# Designing a minibinder against a RidA family protein

The target is a RidA family protein from an unclassified Microbacterium. Its binding site consists almost entirely of loops, which an 87-residue minibinder meets with its second and third helices. All structures and outcomes here come from computation, and none has been measured.

Target sequence: MTIERIRIPDLFANPLMPHAVVHGGVAYLSGVLGTVDGAGAIPDDIEDEIEACLRNVITEAEGAGSAAGRLLSVTVYLADLSHGPLMNSVWDRVLPRDARPARATIGSLLPAGLRIEITAVAAVG

Starting binder: MTREEMIEIFKLLIKKAKELLEELEEEADEGDGDEPIEQKIRQKENQIDQYEIILDYLENSDDDDDDDVYKALKEQAEFAKKKYLGI

The site spans the target's loops R7–L16, D37–D44 and P111–R115, along with H19 on a strand. Each variant is built on the best design so far, called the parent, and compared with it.

## Helices 2 and 3 across the site

What does Q43→V + Y84→L do? The binder's Q43, on helix 2, lies against the target's I42 and G113 and hydrogen-bonds to the backbone of its P43. Y84, on helix 3, rests on the target's A39.

The pair is predicted to weaken binding greatly, and no reliable complex emerges. Valine cannot make glutamine's side-chain hydrogen bond, and leucine lacks tyrosine's broad ring, so either could be responsible.

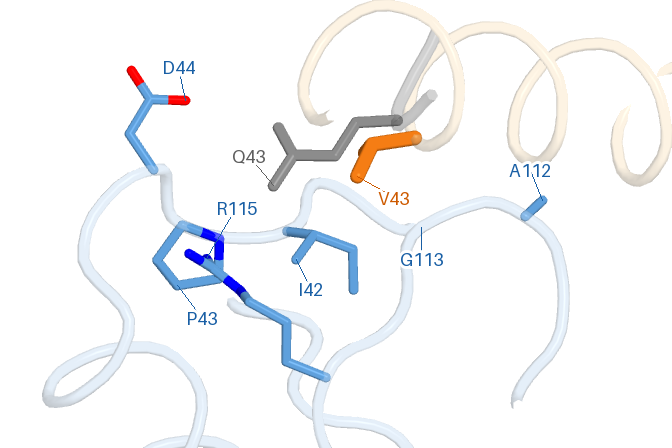
Q43→V beside the target's I42, P43 and G113, with the old side chain gray, the new one orange and target residues blue. Throughout, dashed lines are the polar contacts of just the one model drawn; the text follows the consensus of the predictions, so the two can differ.

How does Q76→L fare? The binder's Q76, on helix 3, touches the target's F12 and hydrogen-bonds to the A13 backbone.

It is expected to help, and the variant becomes the parent. Leucine gives up the hydrogen bond but sits against both F12 and A13. The binder's Y51 also gains a bond to the target's A39 backbone, and its I54 reaches F12. Closer nonpolar packing around that phenyl ring probably outweighs the lost bond.

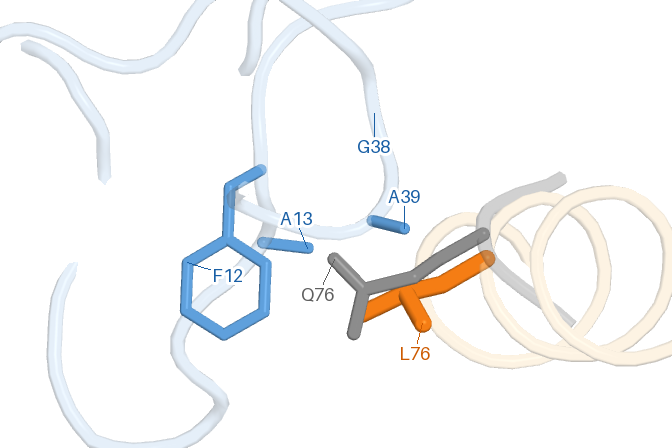
Q76→L with the target's F12, A13, G38 and A39.

What follows from R42→M + V69→L? The binder's R42 leans on the target's A112, and V69 on its P15.

This variant is expected to hurt badly. M42 keeps the contact, and L69 touches the target's R7 as well as P15. However, the binder's N46 and Y51 lose their hydrogen bonds to the target backbone, and L73 leaves P15. The larger leucine may push the helices out of place, though its effect is not isolated.

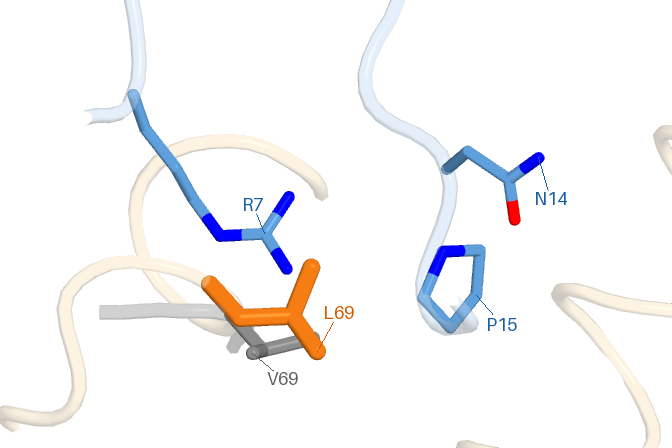
V69→L near the target's R7, N14 and P15.

Consider L73→I + Y84→R, where the binder's L73 meets the target's P15 and Y84 covers its A39. What happens?

Binding is predicted to weaken sharply, with no dependable placement of the binder. Isoleucine branches closer to the backbone and may fit the proline poorly, while arginine puts a charge by a small nonpolar residue.

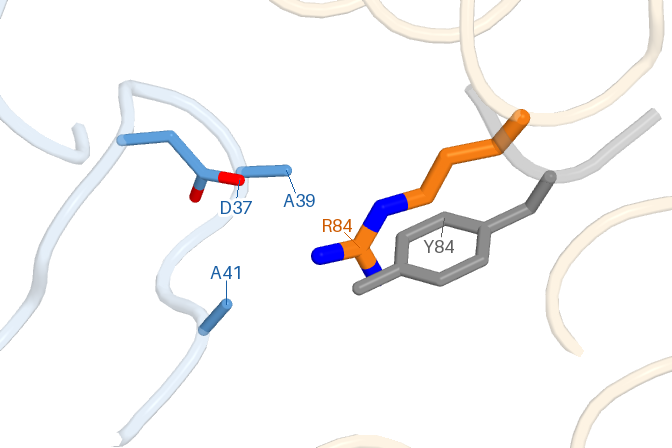
Y84→R near the target's D37, A39 and A41.

## The loops on either side of F12

What is the effect of N46→H + K83→R? The binder's N46 hydrogen-bonds to the target's A112 backbone, and K83 forms a salt bridge with its D37.

Together they are expected to hurt a great deal. R83 preserves the salt bridge, but H46 trades the hydrogen bond for contact with the target's L114, and the binder's Y51 loses its bond to A39. The bulkier side chains may shift the binder enough to loosen these attachments.

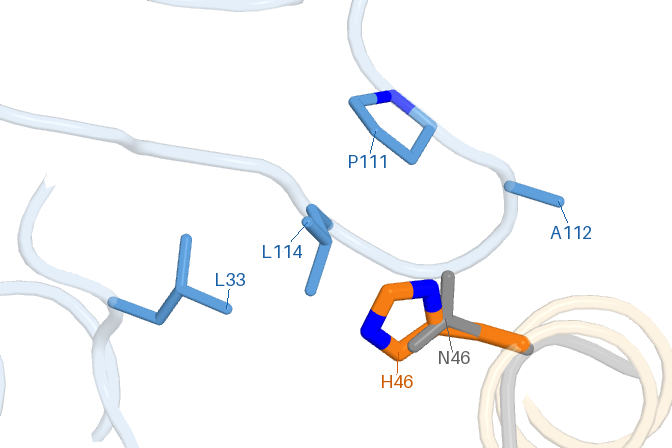
N46→H beside the target's P111, A112 and L114.

How about Q43→Y + Y84→L? The binder's Q43 bonds to the target's P43 backbone while touching I42 and G113, and Y84 lies on the target's A39.

A large weakening of binding is predicted, and the complex is too uncertain to read. A rigid ring may not fit where glutamine does. Both variants with Y84→L also alter Q43, so the blame cannot be divided.

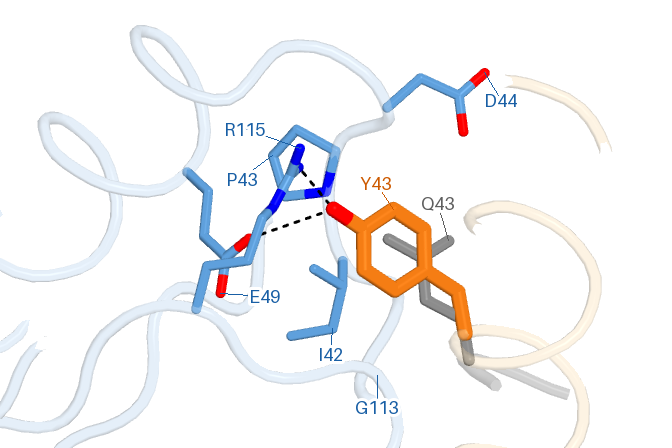
Q43→Y among the target's I42, P43, D44 and G113.

What comes of Y51→F + Y57→L? On helix 2, Y51 touches the target's F12 and hydrogen-bonds to its A39 backbone, while Y57 lies against its P15.

The pair is expected to hurt severely and gives no trustworthy binding arrangement. Phenylalanine lacks the hydroxyl for that bond, and leucine removes an aromatic face of the kind that stacks well on proline. Either loss could matter.

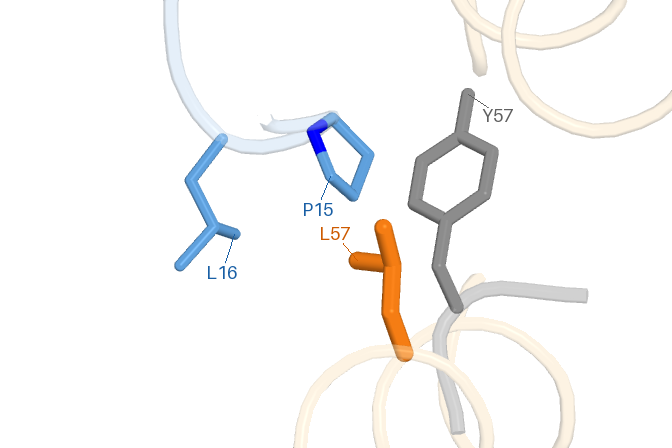
Y57→L beside the target's P15 and L16.

Where does Q43→D + N46→D lead? These binder amides hydrogen-bond to the target backbone, at P43 and A112 respectively.

Binding is predicted to weaken drastically, and the binder finds no convincing position. Aspartate cannot ordinarily donate a hydrogen bond to a backbone carbonyl, and the added negative charge may also be repelled by the target's nearby D44.

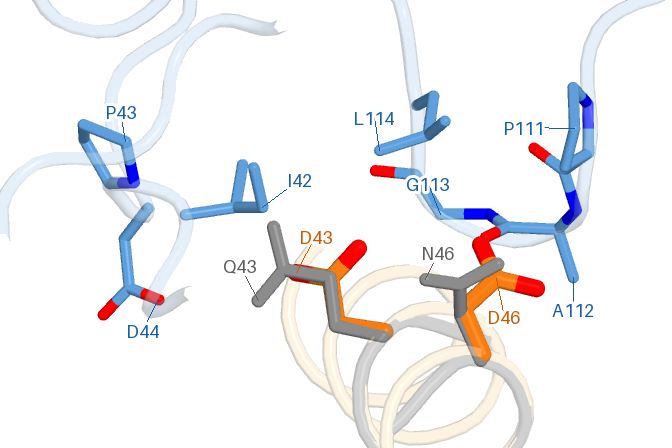
Q43→D + N46→D laid onto the parent's pose, near the target's P43, D44, A112 and G113.

What does L73→G + A80→R bring? On helix 3, L73 contacts the target's P15, and A80 only grazes its A39.

The variant is expected to hurt heavily, with no credible complex to inspect. Glycine removes a nonpolar side chain and tends to destabilize helices, while arginine may be too large for alanine's space.

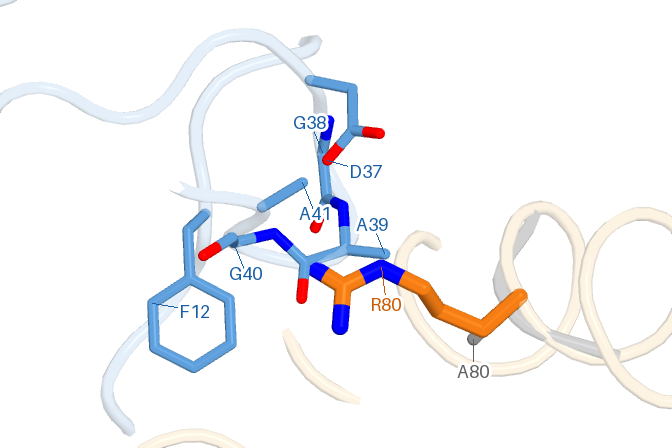
A80→R laid onto the parent's pose, near the target's F12, D37, G38 and A39.

How does the binder respond to Q50→S + Y84→W? Its Q50 lies along the target's F12, and Y84 on the target's A39.

These changes are predicted to weaken binding greatly, leaving the docking uncertain. Serine may be too short to cover F12, and tryptophan too wide for its spot. Every replacement of Y84 has fared poorly, but always alongside another change.

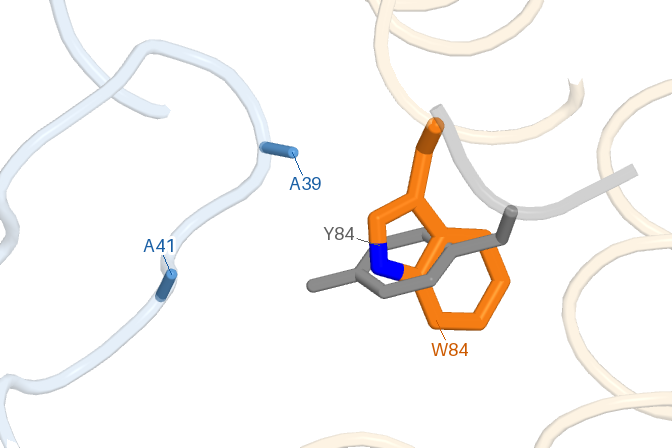
Y84→W beside the target's A39 and A41.

## Around F12 and P15

What results from Q50→M + L76→N? The binder's Q50 and L76 both touch the target's F12, and L76 also meets its A13.

The combination is predicted to strengthen binding and becomes the parent. M50 stays on F12, while N76 hydrogen-bonds to the backbone of the target's L11, A13 and G38 and touches F12 and G38. The binder's V69 and E75 reach the target's R7 and P9, although N46 loses its bond to A112 and E75 sits near the like-charged D10.

Asparagine, shorter than the original glutamine, seems to fit the backbone groups between the loops, while methionine may supply nonpolar cover for F12. Neither change can take sole credit.

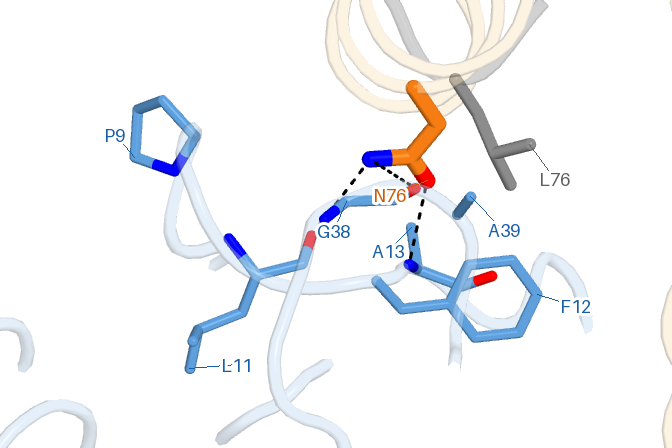
L76→N among the target's L11, F12, A13 and G38.

What about Q39→Y + I54→F? The binder's Q39 bonds to the target's G113 backbone and lies against R115, while I54 touches the target's F12 and P15.

This pair is expected to hurt considerably, and no well-defined complex forms. Tyrosine may be unable to reproduce the glutamine's bond, and phenylalanine may crowd a space that isoleucine already fills.

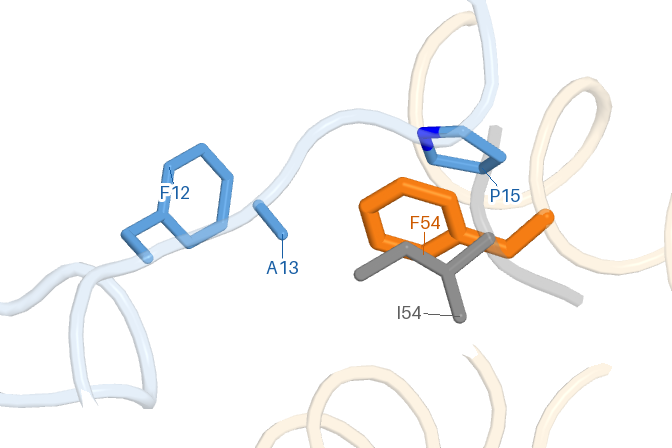
I54→F by the target's F12, A13 and P15.

How does N46→L + L73→M compare? The binder's N46 now only brushes the target's P111, A112 and L114, while L73 contacts its A13 and P15.

Predicted binding is about unchanged, so the parent stays. L46 meets L114, and M73 keeps both contacts. The binder's A80 settles on the target's A39, while Y84 loses a hydrogen bond it makes to D37 in this parent. Flexible methionine apparently does leucine's job, and N46 has no steady bond left to lose.

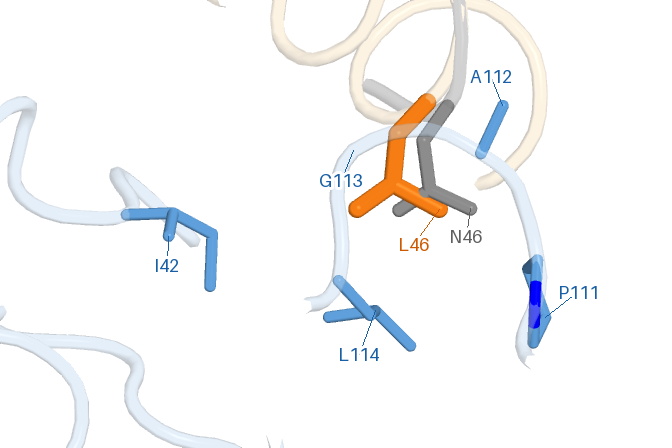
N46→L near the target's P111, A112 and L114.

What happens with V69→Q + F79→K? On helix 3, V69 touches the target's R7 and P15, and F79 spans its D37, G38 and A39.

The variant is predicted to weaken binding markedly. Q69 keeps its contacts and hydrogen-bonds to R7, while K79 forms a salt bridge and a backbone bond with the target's D10. But K79 retains only G38 from the old patch, and the binder's Y84 lets go of D37. Exposed polar bonds may be poor compensation for nonpolar cover, since water competes for them.

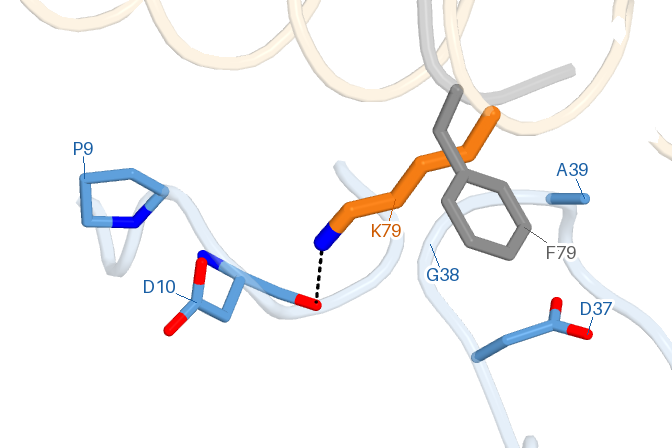
F79→K near the target's D10, D37, G38 and A39.

And A72→N + F79→V? The binder's A72 scarcely reaches the target's R7 and A13, while F79 lies across its D37, G38 and A39.

This pair is expected to help and is carried forward as the parent. N72 hydrogen-bonds to the backbone of the target's P9 and L11 and touches R7, P9 and A13. V79 keeps phenylalanine's partners, and the binder's A80 meets A39, though Y84 loses D37. The new backbone bonds are a plausible source of the gain, but the changes are not tested separately.

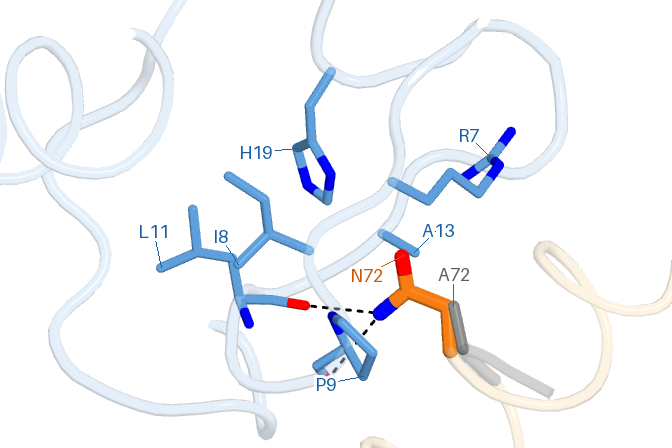
A72→N with the target's R7, P9, L11 and A13.

## Helix 2 and the rim of the site

What do R42→L + Y57→W do together? The binder's R42 rests on the target's A112, and Y57 on its P15.

They are expected neither to help nor to hurt appreciably, and are not kept. Both contacts persist, though the binder's Q43 loses its bond to the target's P43. Position 42 seems not to need a charge, which casts more suspicion on V69→L in the earlier pairing with R42→M. Tryptophan preserves an aromatic face against the proline.

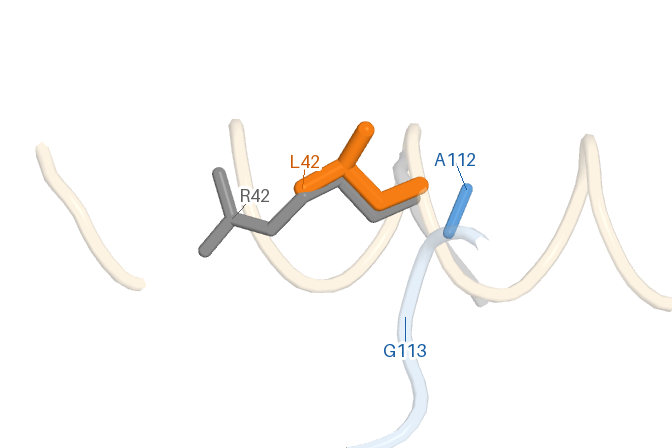
R42→L beside the target's A112 and G113.

What of E38→L alone? The binder's E38, on helix 2, has no steady contact with the target.

Binding is predicted to stay much the same, and the parent stands. Leucine finds no lasting partner either, so the position probably lies outside the interface.

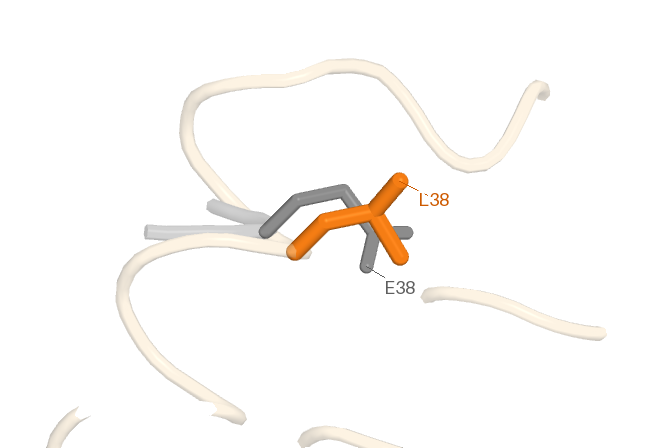
E38→L, with no target residue close enough to be drawn.

How does Q43→R fare by itself? The binder's Q43 touches the target's I42 and G113 and bonds to its P43 backbone.

The change is expected to hurt. Arginine still touches I42 and G113, forms a salt bridge with the target's D44 and moves its backbone bond to G113, but it comes close to the positive R115. The binder's Q39 loses G113 and R115, and N46 loses L114. Repulsion and the displacement of these neighbors probably outweigh the salt bridge and the contacts that L73 and Y84 regain.

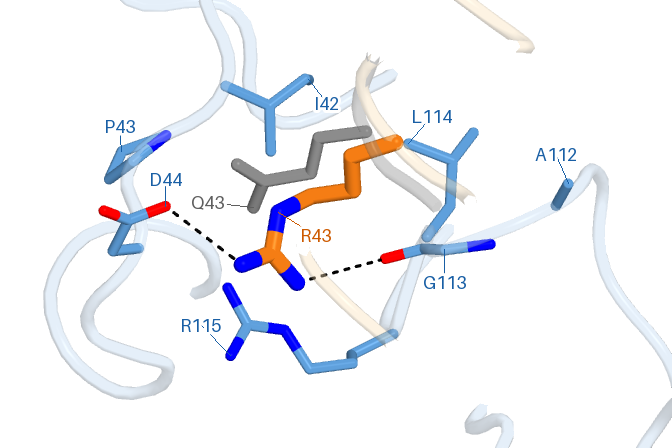
Q43→R among the target's I42, D44, G113 and R115.

What is the result of I53→R + D68→Y? The binder's I53 sits on the target's P15 and L16, while D68 lies just within reach of its R7.

These changes are predicted to weaken binding and are set aside. R53 keeps both contacts, Y68 meets the target's R5 and R7, and the binder's N72 gains a bond to R7, while N46 loses L114. The contacts alone do not explain the decline, though a charge beside nonpolar P15 and L16 may be costly.

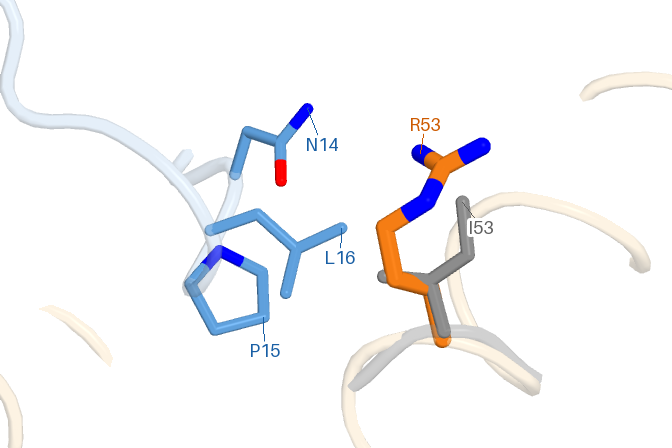
I53→R by the target's N14, P15 and L16.

## The interface as a whole

The best design carries Q50→M + A72→N + Q76→N + F79→V, with position 76 passing through leucine on the way. Its interface is modelled with confidence, and it is predicted to bind far more strongly than the start.

Final binder: MTREEMIEIFKLLIKKAKELLEELEEEADEGDGDEPIEQKIRQKENQIDMYEIILDYLENSDDDDDDDVYKNLKENAEVAKKKYLGI

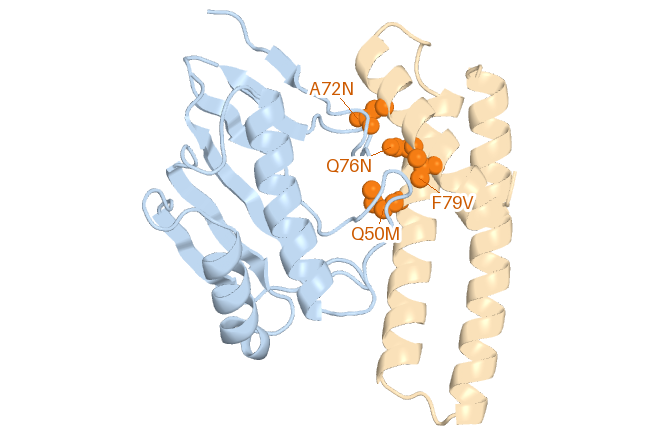
The final complex, with the target pale blue, the binder pale orange and side chains that differ from the start shown as orange spheres.

The predictions favor short amides at binder positions 72 and 76, where they can hydrogen-bond to the target's loop backbone. Around these they favor nonpolar cover: M50, Y51 and I54 for the target's F12, and I53, I54, V69 and an aromatic residue at 57 for its P15. Leucine or methionine serves at 73, and valine is enough at 79.

At the edges, they favor keeping the binder's Q39 and Q43 for backbone bonds, Y51 and Y84 by the target's A39, and K83 opposite its D37. Much of this rests on paired changes, so individual contributions remain uncertain. Binder position 38 appears tolerant, and 42 and 46 accept leucine in the pairings tried.

The predictions argue against extra bulk at binder positions 54, 69 and 80, and against charges at 43, 53 and 79. A new salt bridge is not expected to help when it costs the close fit around it.